Interviewer: The target is acetone carboxylase from Micromonosporaceae, possibly a single domain of it: MVEELSPQCSAKGCRASAAWQLLWNNPKLHDPQYRKTWLACADHRVSLGAFLEARSFLREVTPFVSADDASIS

The starting binder is this antibody Fv: VH: QVQLVQSGAEVKKPGSSVKVSCKASGGTFSDVVYSWVRQAPGQGLEWMGGIFPRDGKTNYAQKFQGRVTITADESTSTAYMELSSLRSEDTAVYYCAREPDESTSPGEGMAVWGQGTLVTVSS VL: AIRMTQSPSSVSASVGDRVTITCRASQGIFDDLAWYQQKPGRAPKLLISTADDLESGVPSRFSGGGSGRGFTLTISSLQLEDFATYYCQQDDDIPFTFGQGTKVEIK

Predicted complex (target, then binder):
């Protein structure tokens, strides 16, 4: 595996480092407790959040803290 | 790369049942939705229902409610669709399909399809 | 259930032509629309998701547009390999219905 130095934003074509986690689910398809995670750079946090929120999929937005520096080292 | 391989063609009599399998290989099994879609000869695509294997949650098109049962077996990475009380109108190719493993959008469609299973219902 | 209506039902065109297929939903579906290509005897192939997101490996001559209730698939310069039937599908609400299909025939 080629280890990336930091996880990247989930927006299509974006290569910026992730700064936020967006936790979401689709309640028509998933149990209420299931969570998928999108990562967002500072620039895309609002647009990705708005996409999920318009569909009532957004559950939580938190700062992304990379704990995987050990996997890089 | 994810692949979906379906069980072979079947010939059935009216009133009987059929169970089609869809074995996934490569990638995750449990955290993606699997759908079943059928296509009668010369006709369009018709969504029948789907399953989220992690929790077993199913959804069915109303047309098939009561006749279709969709299941998943995590230990074999296999989804199943059983259609009961078969009629000649159920003659079709039955496809399984699923969303991609990683998605930048919740509406990414069905990116991976099985090869299809022809089910023929004749008297 | 959300009805998806495609037009035209078929089109006959030459290599190099621009082809546009439309898909209309019976209610608003945001941009929760996918386009598929199907060749005879083959499973459908996903071309476009979320109305305008081209899938990896799909030629750039394919593009999608629209939101809400009206959507288009455009092939900017038709090639021989584009002879197929095209389907739209909404994935906004269960059941995830398809349009009736548009057959593109190479003249």
């Amino acid at each position: 595996m080629v280890e990336e130095l930091s996880p990247q934003c989930s927006a299509k074509g974006c290569r910026a480092s992730a700064a936020w986690q967006l936790l979401w689910n689709n309640p028509k398809l998933h149990d209420p407790q299931y969570r998928k995670t999108w990562l967002a750079c500072a620039d895309h946090r609002v647009s990705l959040g708005a996409f999920l929120e318009a569909r009532s999929f957004l559950r939580e937005v938190t700062p992304f803290v990379s704990a995987d520096d050990a996997s890089i080292s | 790369q994810v692949q979906l391989v379906q069980s072979g063609a079947e010939v059935k009599k009216p009133g009987s049942s059929v169970k089609v399998s869809c074995k996934a290989s490569g990638g995750t099994f449990s955290d993606v939705v699997y759908s079943w879609v059928r296509q009668a000869p010369g006709q369009g695509l018709e969504w029948m229902g789907g399953i989220f294997p992690r929790d077993g949650k199913t959804n069915y098109a109303q047309k098939f409610q009561g006749r279709v049962t969709i299941t998943a077996d995590e230990s074999t990475s296999t989804a199943y669709m059983e259609l009961s009380s078969l009629r000649s109108e159920d003659t079709a190719v039955y496809y399984c399909a699923r969303e991609p493993d990683e998605s930048t959008s919740p509406g990414e469609g069905m990116a991976v399809w099985g090869q299809g299973t022809l089910v023929t219902v004749s008297s | 259930a959300i009805r998806m209506t495609q037009s035209p039902s078929s089109v006959s065109a030459s290599v190099g032509d621009r082809v546009t297929i439309t898909c209309r939903a019976s209610q608003g579906i945001f941009d929760d629309l996918a386009w598929y290509q199907q060749k005879p005897g083959r499973a459908p192939k996903l071309l476009i998701s979320t109305a305008d997101d081209l899938e990896s490996g799909v030629p750039s001559r394919f593009s999608g547009g629209g939101s809400g209730r009206g959507f288009t698939l455009t092939i900017s310069s038709l090639q021989l390999e584009d002879f197929a039937t095209y389907y739209c599908q909404q994935d906004d609400d269960i059941p995830f219905t398809f349009g009736q299909g548009t057959k593109v025939e190479i003249k």

Designer: All structures and binding effects here are model predictions, and experiments might show otherwise.

Interviewer: With each chain numbered sequentially, H: and L: marking the binder's heavy and light chains, and target residues unprefixed, the first candidate is H:P106→A/H:G107→H. The CDR-H3 proline rests against W24, W38, F51 and F57, while the glycine has no steady partner. Should we expect the binder to improve?

Designer: No, expect no meaningful change, so the starting design remains the parent. Alanine gives up F51, histidine reaches F57 and L:I94 meets K28, but H:E99 loses its salt bridge to K36. Gains and losses may cancel.

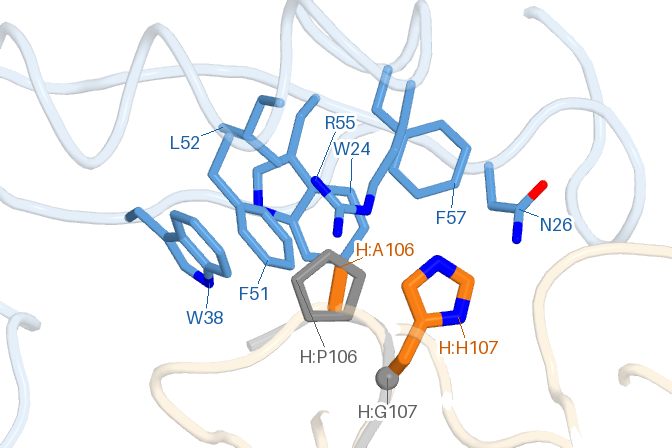
H:P106→A/H:G107→H near W24, W38, F51 and F57, with old side chains gray, new ones orange and target residues blue. Here and below, any dashes link polar atoms that lie close in one sampled model; the description keeps to bonds found in a majority of the models.

Interviewer: Take that pair within H:D55→S/H:P106→A/H:G107→H/L:F30→Q. H:D55 hydrogen-bonds to the backbone of D31, close to its negative charge, and L:F30 lies against A54 and R55. In what direction, if any, would binding move?

Designer: Upward, by prediction, and this becomes the parent. Serine still touches D31, and glutamine keeps R55. Since the CDR-H3 pair was neutral alone, the added swaps probably matter. Relieving repulsion between two aspartates is plausible, though neither swap is isolated.

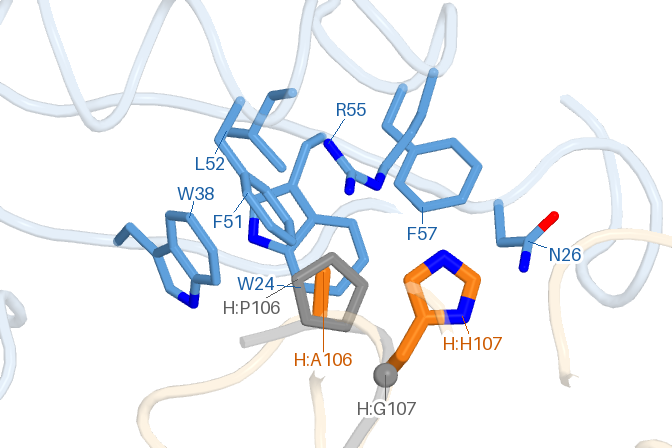
The H:P106→A/H:G107→H portion of the candidate, beside W24, W38, F51 and F57.

Interviewer: L:L54, in CDR-L2, only grazes K12. Could L:L54→I give a tighter hold?

Designer: No, the predicted hold stays similar, and the parent stands. A backbone hydrogen bond to K12 appears, but such a bond needs no particular side chain.

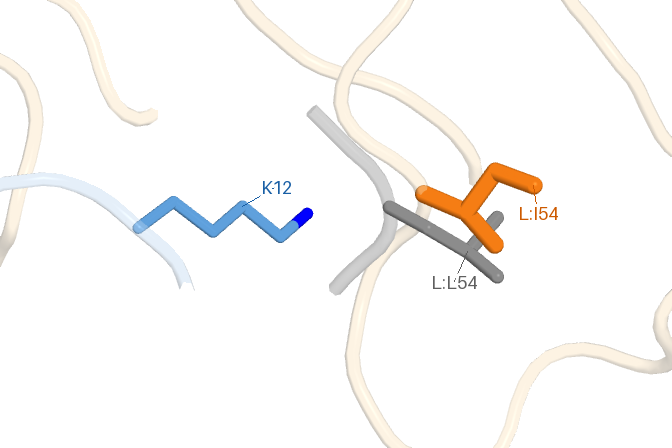
L:L54→I beside the target's K12.

Interviewer: H:D31 touches Y34, while H:K57 hydrogen-bonds to the P27 backbone and leans on L29. If we introduced H:D31→W/H:K57→R, should we expect improvement?

Designer: No, expect a steep decline. Tryptophan keeps Y34, and arginine bonds to the backbones of P27 and H30, but leaves L29. H:R54 also loses Y34. Two larger side chains may crowd this target loop despite the added hydrogen bonding, and either could be responsible.

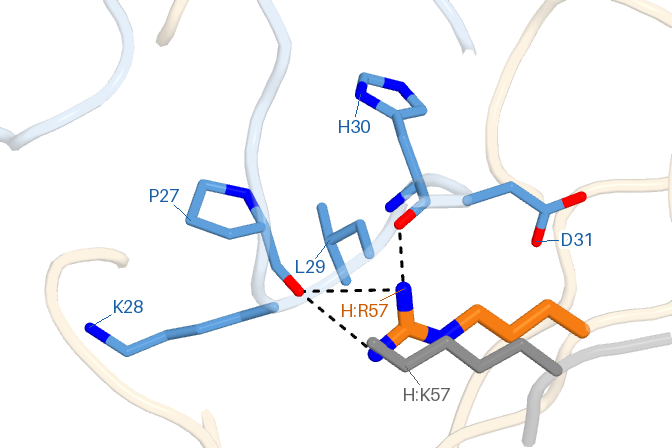
H:K57→R alongside the target loop from P27 to D31.

Interviewer: H:R54, in CDR-H2, lies against Y34. Which way would H:R54→Y move binding?

Designer: It stays put in the predictions, so arginine is kept. Tyrosine takes over the Y34 contact, while H:D31 loses its own. An aromatic ring seems to offer Y34 little that arginine does not.

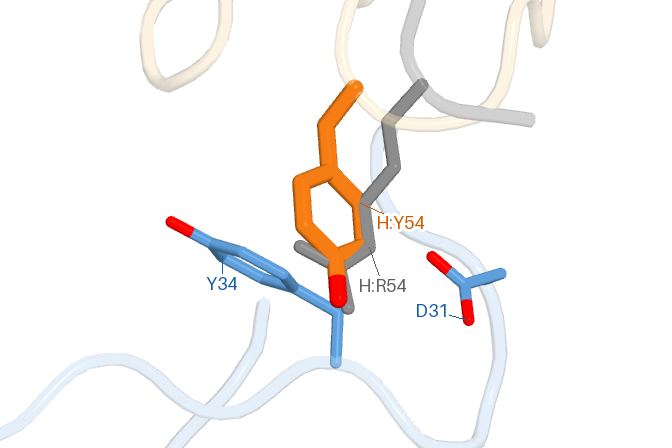
H:R54→Y with the target's D31 and Y34.

Interviewer: H:V33 touches L29, and H:N59 hydrogen-bonds to the K28 backbone. Could H:V33→E/H:N59→L tighten the hold?

Designer: No, a far looser hold is predicted. The binder cannot be placed reliably, so there are no new contacts to read. Chemically, glutamate would put a charge beside hydrophobic L29, and leucine's side chain cannot replace asparagine's hydrogen bond. Either might hurt.

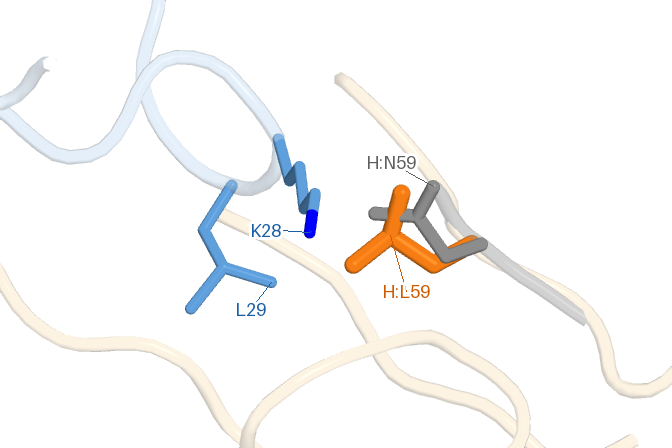
H:N59→L near K28 and L29, with the variant overlaid on the parent's pose.

Interviewer: H:F52 sits against H30 and Y34, and L:D53 forms a salt bridge with K12. Should we expect H:F52→L/L:D53→F to improve the binder?

Designer: No, expect a large decline. Both replacements keep their neighbours, but the salt bridge goes. CDR-H2 also loses the contacts of H:R54 with Y34, H:S55 with D31 and H:K57 with P27. The lost charge pair, a shifted loop or both could explain it.

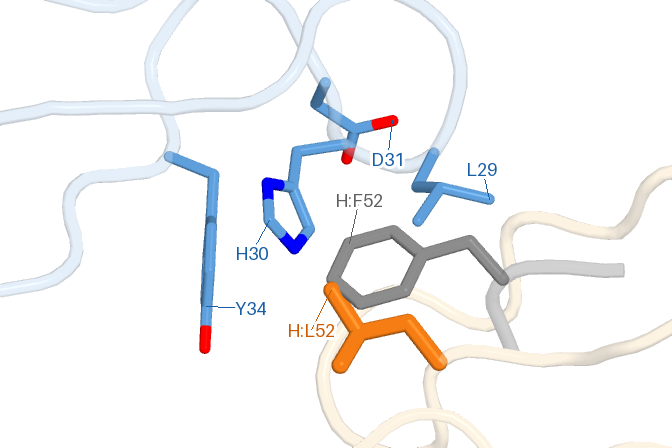
H:F52→L among L29, H30, D31 and Y34.

Interviewer: H:S103, in CDR-H3, just brushes W38. In what direction would H:S103→Q take binding?

Designer: Neither, as modelled, and serine stays. Glutamine hydrogen-bonds to K36 while H:T104 loses S10, which may be an even trade.

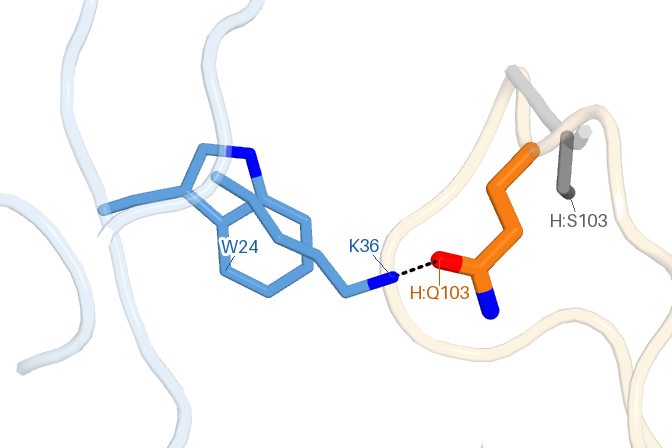
H:S103→Q near W24 and K36.

Interviewer: H:K57 holds the P27 backbone and touches L29, while H:E108 hardly reaches K36. Could H:K57→Y/H:E108→I give a tighter hold?

Designer: Yes, a tighter hold is predicted, making this the parent. Tyrosine keeps the P27 bond and spreads across L29, H30 and D31, and isoleucine also meets L29. H:S55 gains a hydrogen bond to D31, and H:T104 and H:A106 gain backbone bonds to W38 and N26, although a few contacts elsewhere lapse. Covering L29 with more nonpolar surface probably helps, but the credit belongs to the pair.

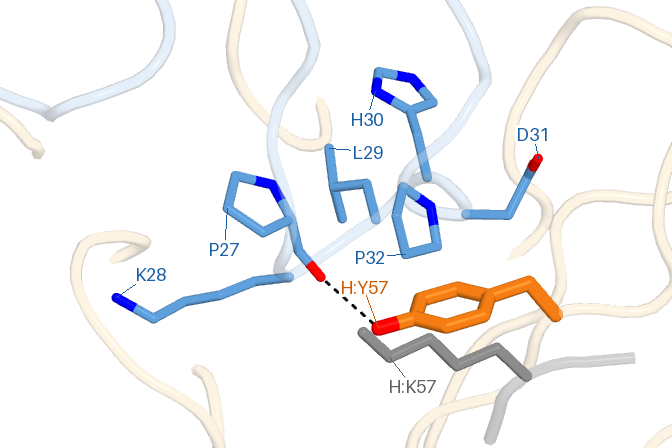
H:K57→Y against the target loop from P27 to P32.

Interviewer: Consider H:F52→Y/H:S55→T/H:S105→T/L:I94→L. H:F52 touches H30 and Y34, H:S55 bonds to D31, H:S105 skims W24 and K36, and L:I94 meets K28. Should we expect improvement?

Designer: No, expect a decline. Tyrosine adds a hydrogen bond to K36, but H:T55 touches D31 and Y34 without serine's bond, and H:T104 loses its bond to W38. The other two swaps alter few contacts. The lost bonds may outweigh the new one.

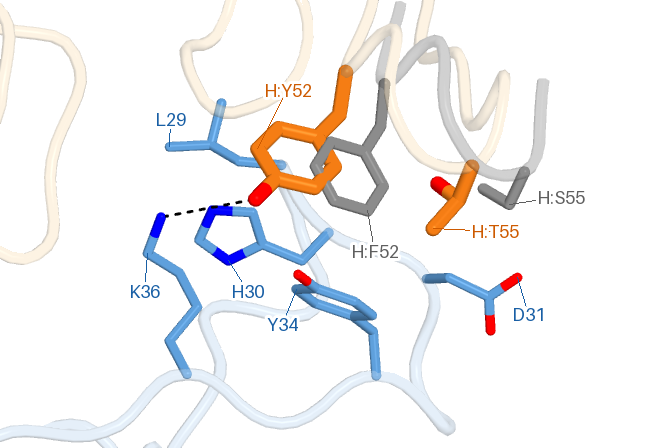
H:F52→Y/H:S55→T near H30, D31, Y34 and K36.

Interviewer: Where would binding go with H:S55→F alone, replacing the serine that bonds to D31?

Designer: Downward, in the predictions. Phenylalanine touches D31 and Y34 but has no hydroxyl to offer. Threonine also lost this bond, which suggests that a small, well-placed donor suits the spot better than extra bulk.

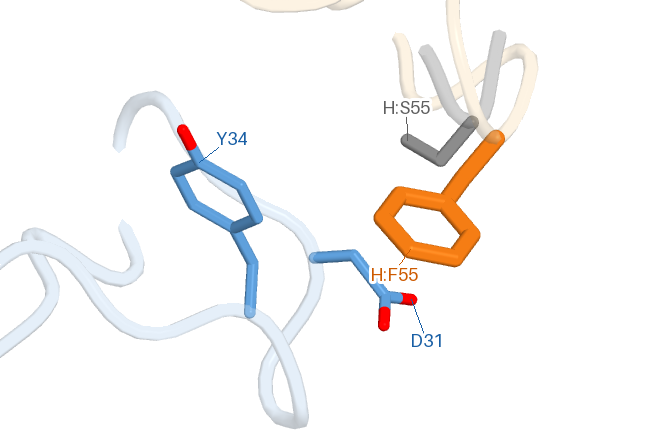
H:S55→F beside the target's D31 and Y34.

Interviewer: H:R54 still rests on Y34. Could H:R54→F strengthen the hold?

Designer: No, the computed hold stays similar, and arginine remains. Phenylalanine meets Y34 just as tyrosine did, so this contact apparently does not require a charge.

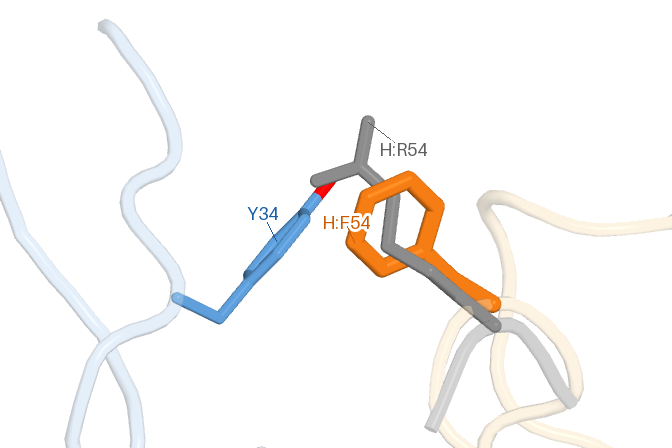
H:R54→F next to Y34.

Interviewer: In this parent, H:S103 makes only glancing contact with K36. Should we expect H:S103→L to help?

Designer: No, expect a decline. Leucine merely skims K36 and W38, and H:T104 loses its backbone bond to W38. The larger side chain may disturb the loop without finding useful packing.

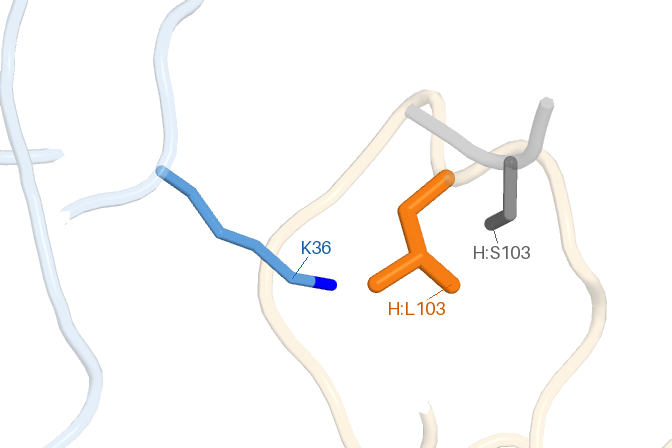
H:S103→L next to K36.

Interviewer: Now take H:F52→L/H:Y57→M/L:D53→S/L:D93→V. H:F52 meets H30 and Y34, H:Y57 bonds to P27 and covers L29 through D31, L:D53 grazes K12, and L:D93 forms a salt bridge with K28. Which way would binding move?

Designer: Sharply downward, by prediction. Leucine and methionine preserve the packing, but the P27 hydrogen bond and the K28 salt bridge disappear. Those polar losses are likely causes, though the four swaps cannot be separated.

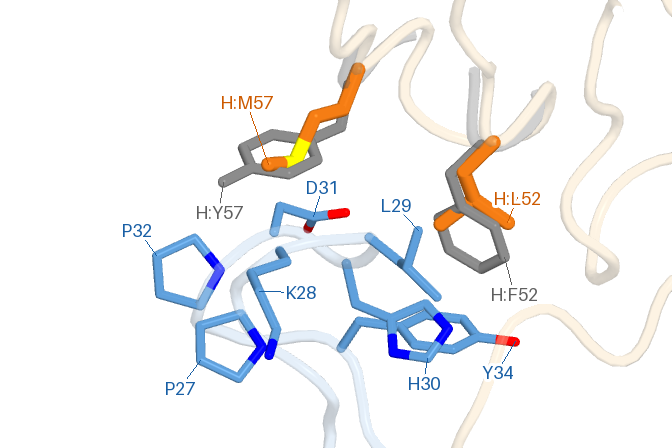
H:Y57→M/H:F52→L beside the P27 to P32 loop and Y34.

Interviewer: L:D31, in CDR-L1, scarcely reaches R55 in the parent. Could L:D31→T give a tighter hold?

Designer: Yes, a tighter hold is expected, and this becomes the parent. Threonine hydrogen-bonds to R55 on the target's helix. With L:D32 next door to supply negative charge, a well-placed hydroxyl may be worth more than a second, loosely engaged carboxylate.

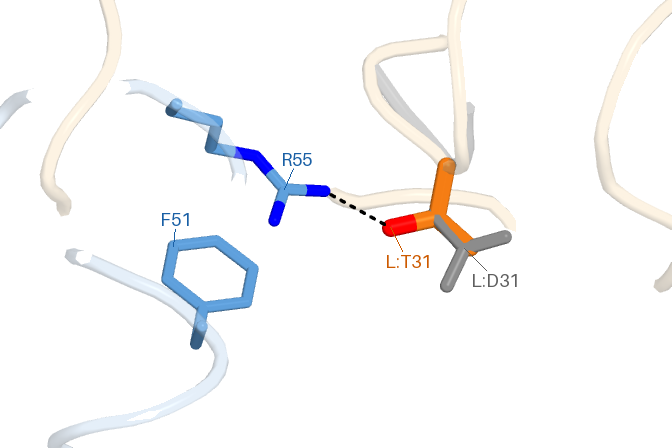
L:D31→T near F51 and R55.

Interviewer: L:D53 now lies against K12 and forms a salt bridge with it. If we introduced L:D53→E, should the binder improve?

Designer: No, expect no meaningful change, so aspartate stays. Glutamate touches K12 without the bridge. Perhaps a nearby negative charge is enough, or the bridge contributes little.

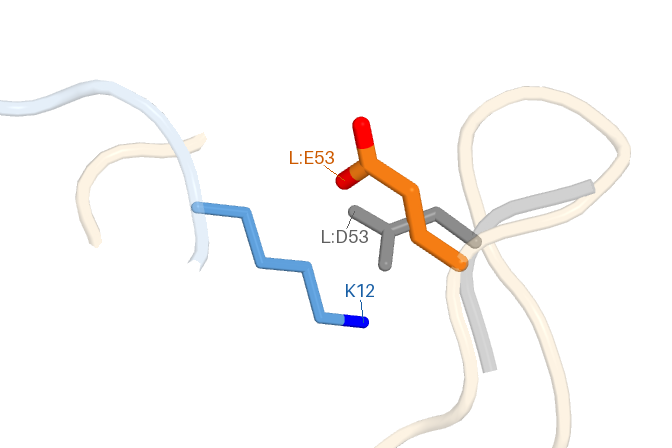
L:D53→E beside K12.

Interviewer: What about H:R54→V/H:S103→W/L:D53→Y/L:L54→D? H:R54 touches Y34, H:S103 brushes K36, and L:D53 and L:L54 hold K12 by a salt bridge and a backbone bond. In what direction would binding move?

Designer: Downward, as modelled. Valine keeps Y34, and tryptophan bonds to the S10 backbone. Tyrosine still touches K12, but both polar links to that lysine are gone. That may be the cost, though bulk at H:103 could also contribute.

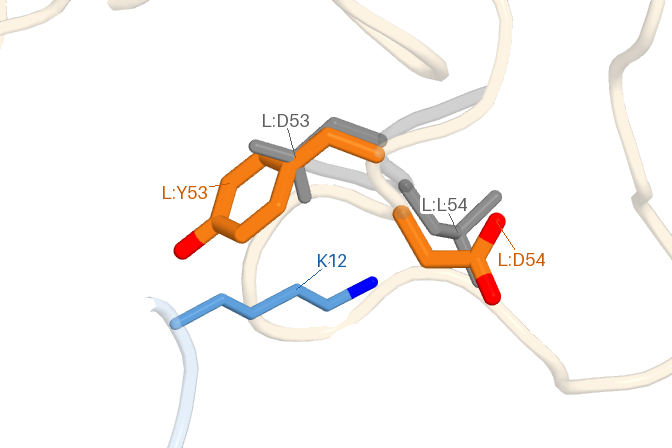
L:D53→Y/L:L54→D around K12.

Interviewer: With H:F52 against H30 and Y34, and H:S103 at the edge of K36, could H:F52→L/H:S103→D tighten the hold?

Designer: No, the predicted hold stays similar, and the parent stands. Leucine keeps both neighbours. Aspartate touches W24, forms a salt bridge with K36 and makes a backbone bond to W38, while H:T104 loses its W38 bond and H:S55 its packing against D31. These changes may offset each other, so leucine need not explain the earlier declines that included it.

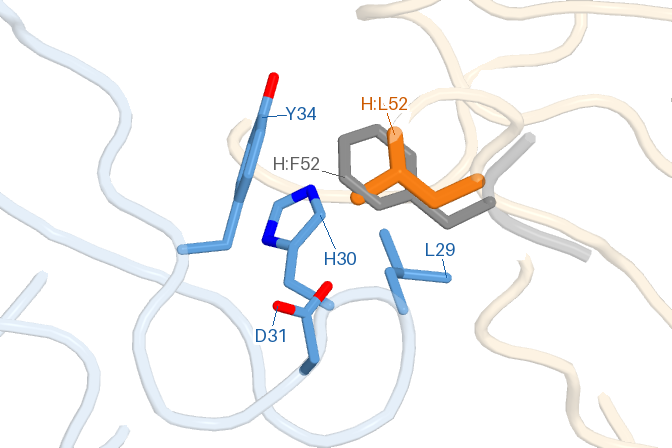
H:F52→L with L29, H30, D31 and Y34.

Interviewer: Which design comes out best overall?

Designer: The one carrying H:D55→S/H:K57→Y/H:P106→A/H:G107→H/H:E108→I/L:F30→Q/L:D31→T. It is predicted to bind far better than the start, with a confidently modelled interface. Its sequence is: VH: QVQLVQSGAEVKKPGSSVKVSCKASGGTFSDVVYSWVRQAPGQGLEWMGGIFPRSGYTNYAQKFQGRVTITADESTSTAYMELSSLRSEDTAVYYCAREPDESTSAHIGMAVWGQGTLVTVSS VL: AIRMTQSPSSVSASVGDRVTITCRASQGIQTDLAWYQQKPGRAPKLLISTADDLESGVPSRFSGGGSGRGFTLTISSLQLEDFATYYCQQDDDIPFTFGQGTKVEIK

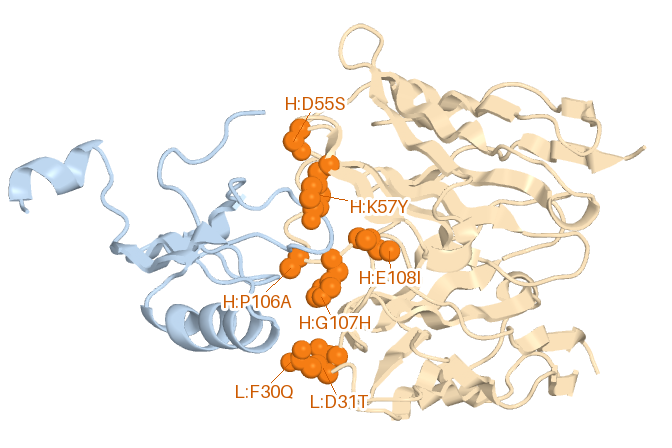
The final complex, with the target pale blue, the binder pale orange and side chains that differ from the start as orange spheres.

Interviewer: What does this target want from a binder?

Designer: The predictions favor enclosing the loop from P27 to Y34 with both nonpolar packing and specific polar bonds. H:V33, H:Y57, H:I108 and L:F96 surround L29, and H:F52 meets H30 and Y34. H:Y57 and H:N59 bond to the loop's backbone, a small neutral donor at H:55 suits D31, and an acid at L:93 pairs with K28.

Elsewhere, they favor a CDR-H3 that lies against W24, W38, F51 and F57 through H:A106 and H:H107, with backbone bonds to N26 and W38. R55 is well served by threonine at L:31 beside aspartate at L:32, and K12 by an acid at L:53.

H:54 accepts aromatic rings without predicted gain. The predictions discourage bulk at H:55 and leucine at H:103. Less certainly, because those swaps come in groups, they also argue against putting a charge at H:33 beside L29, or trading the polar partners of P27, K28 and K12 for side chains that only pack.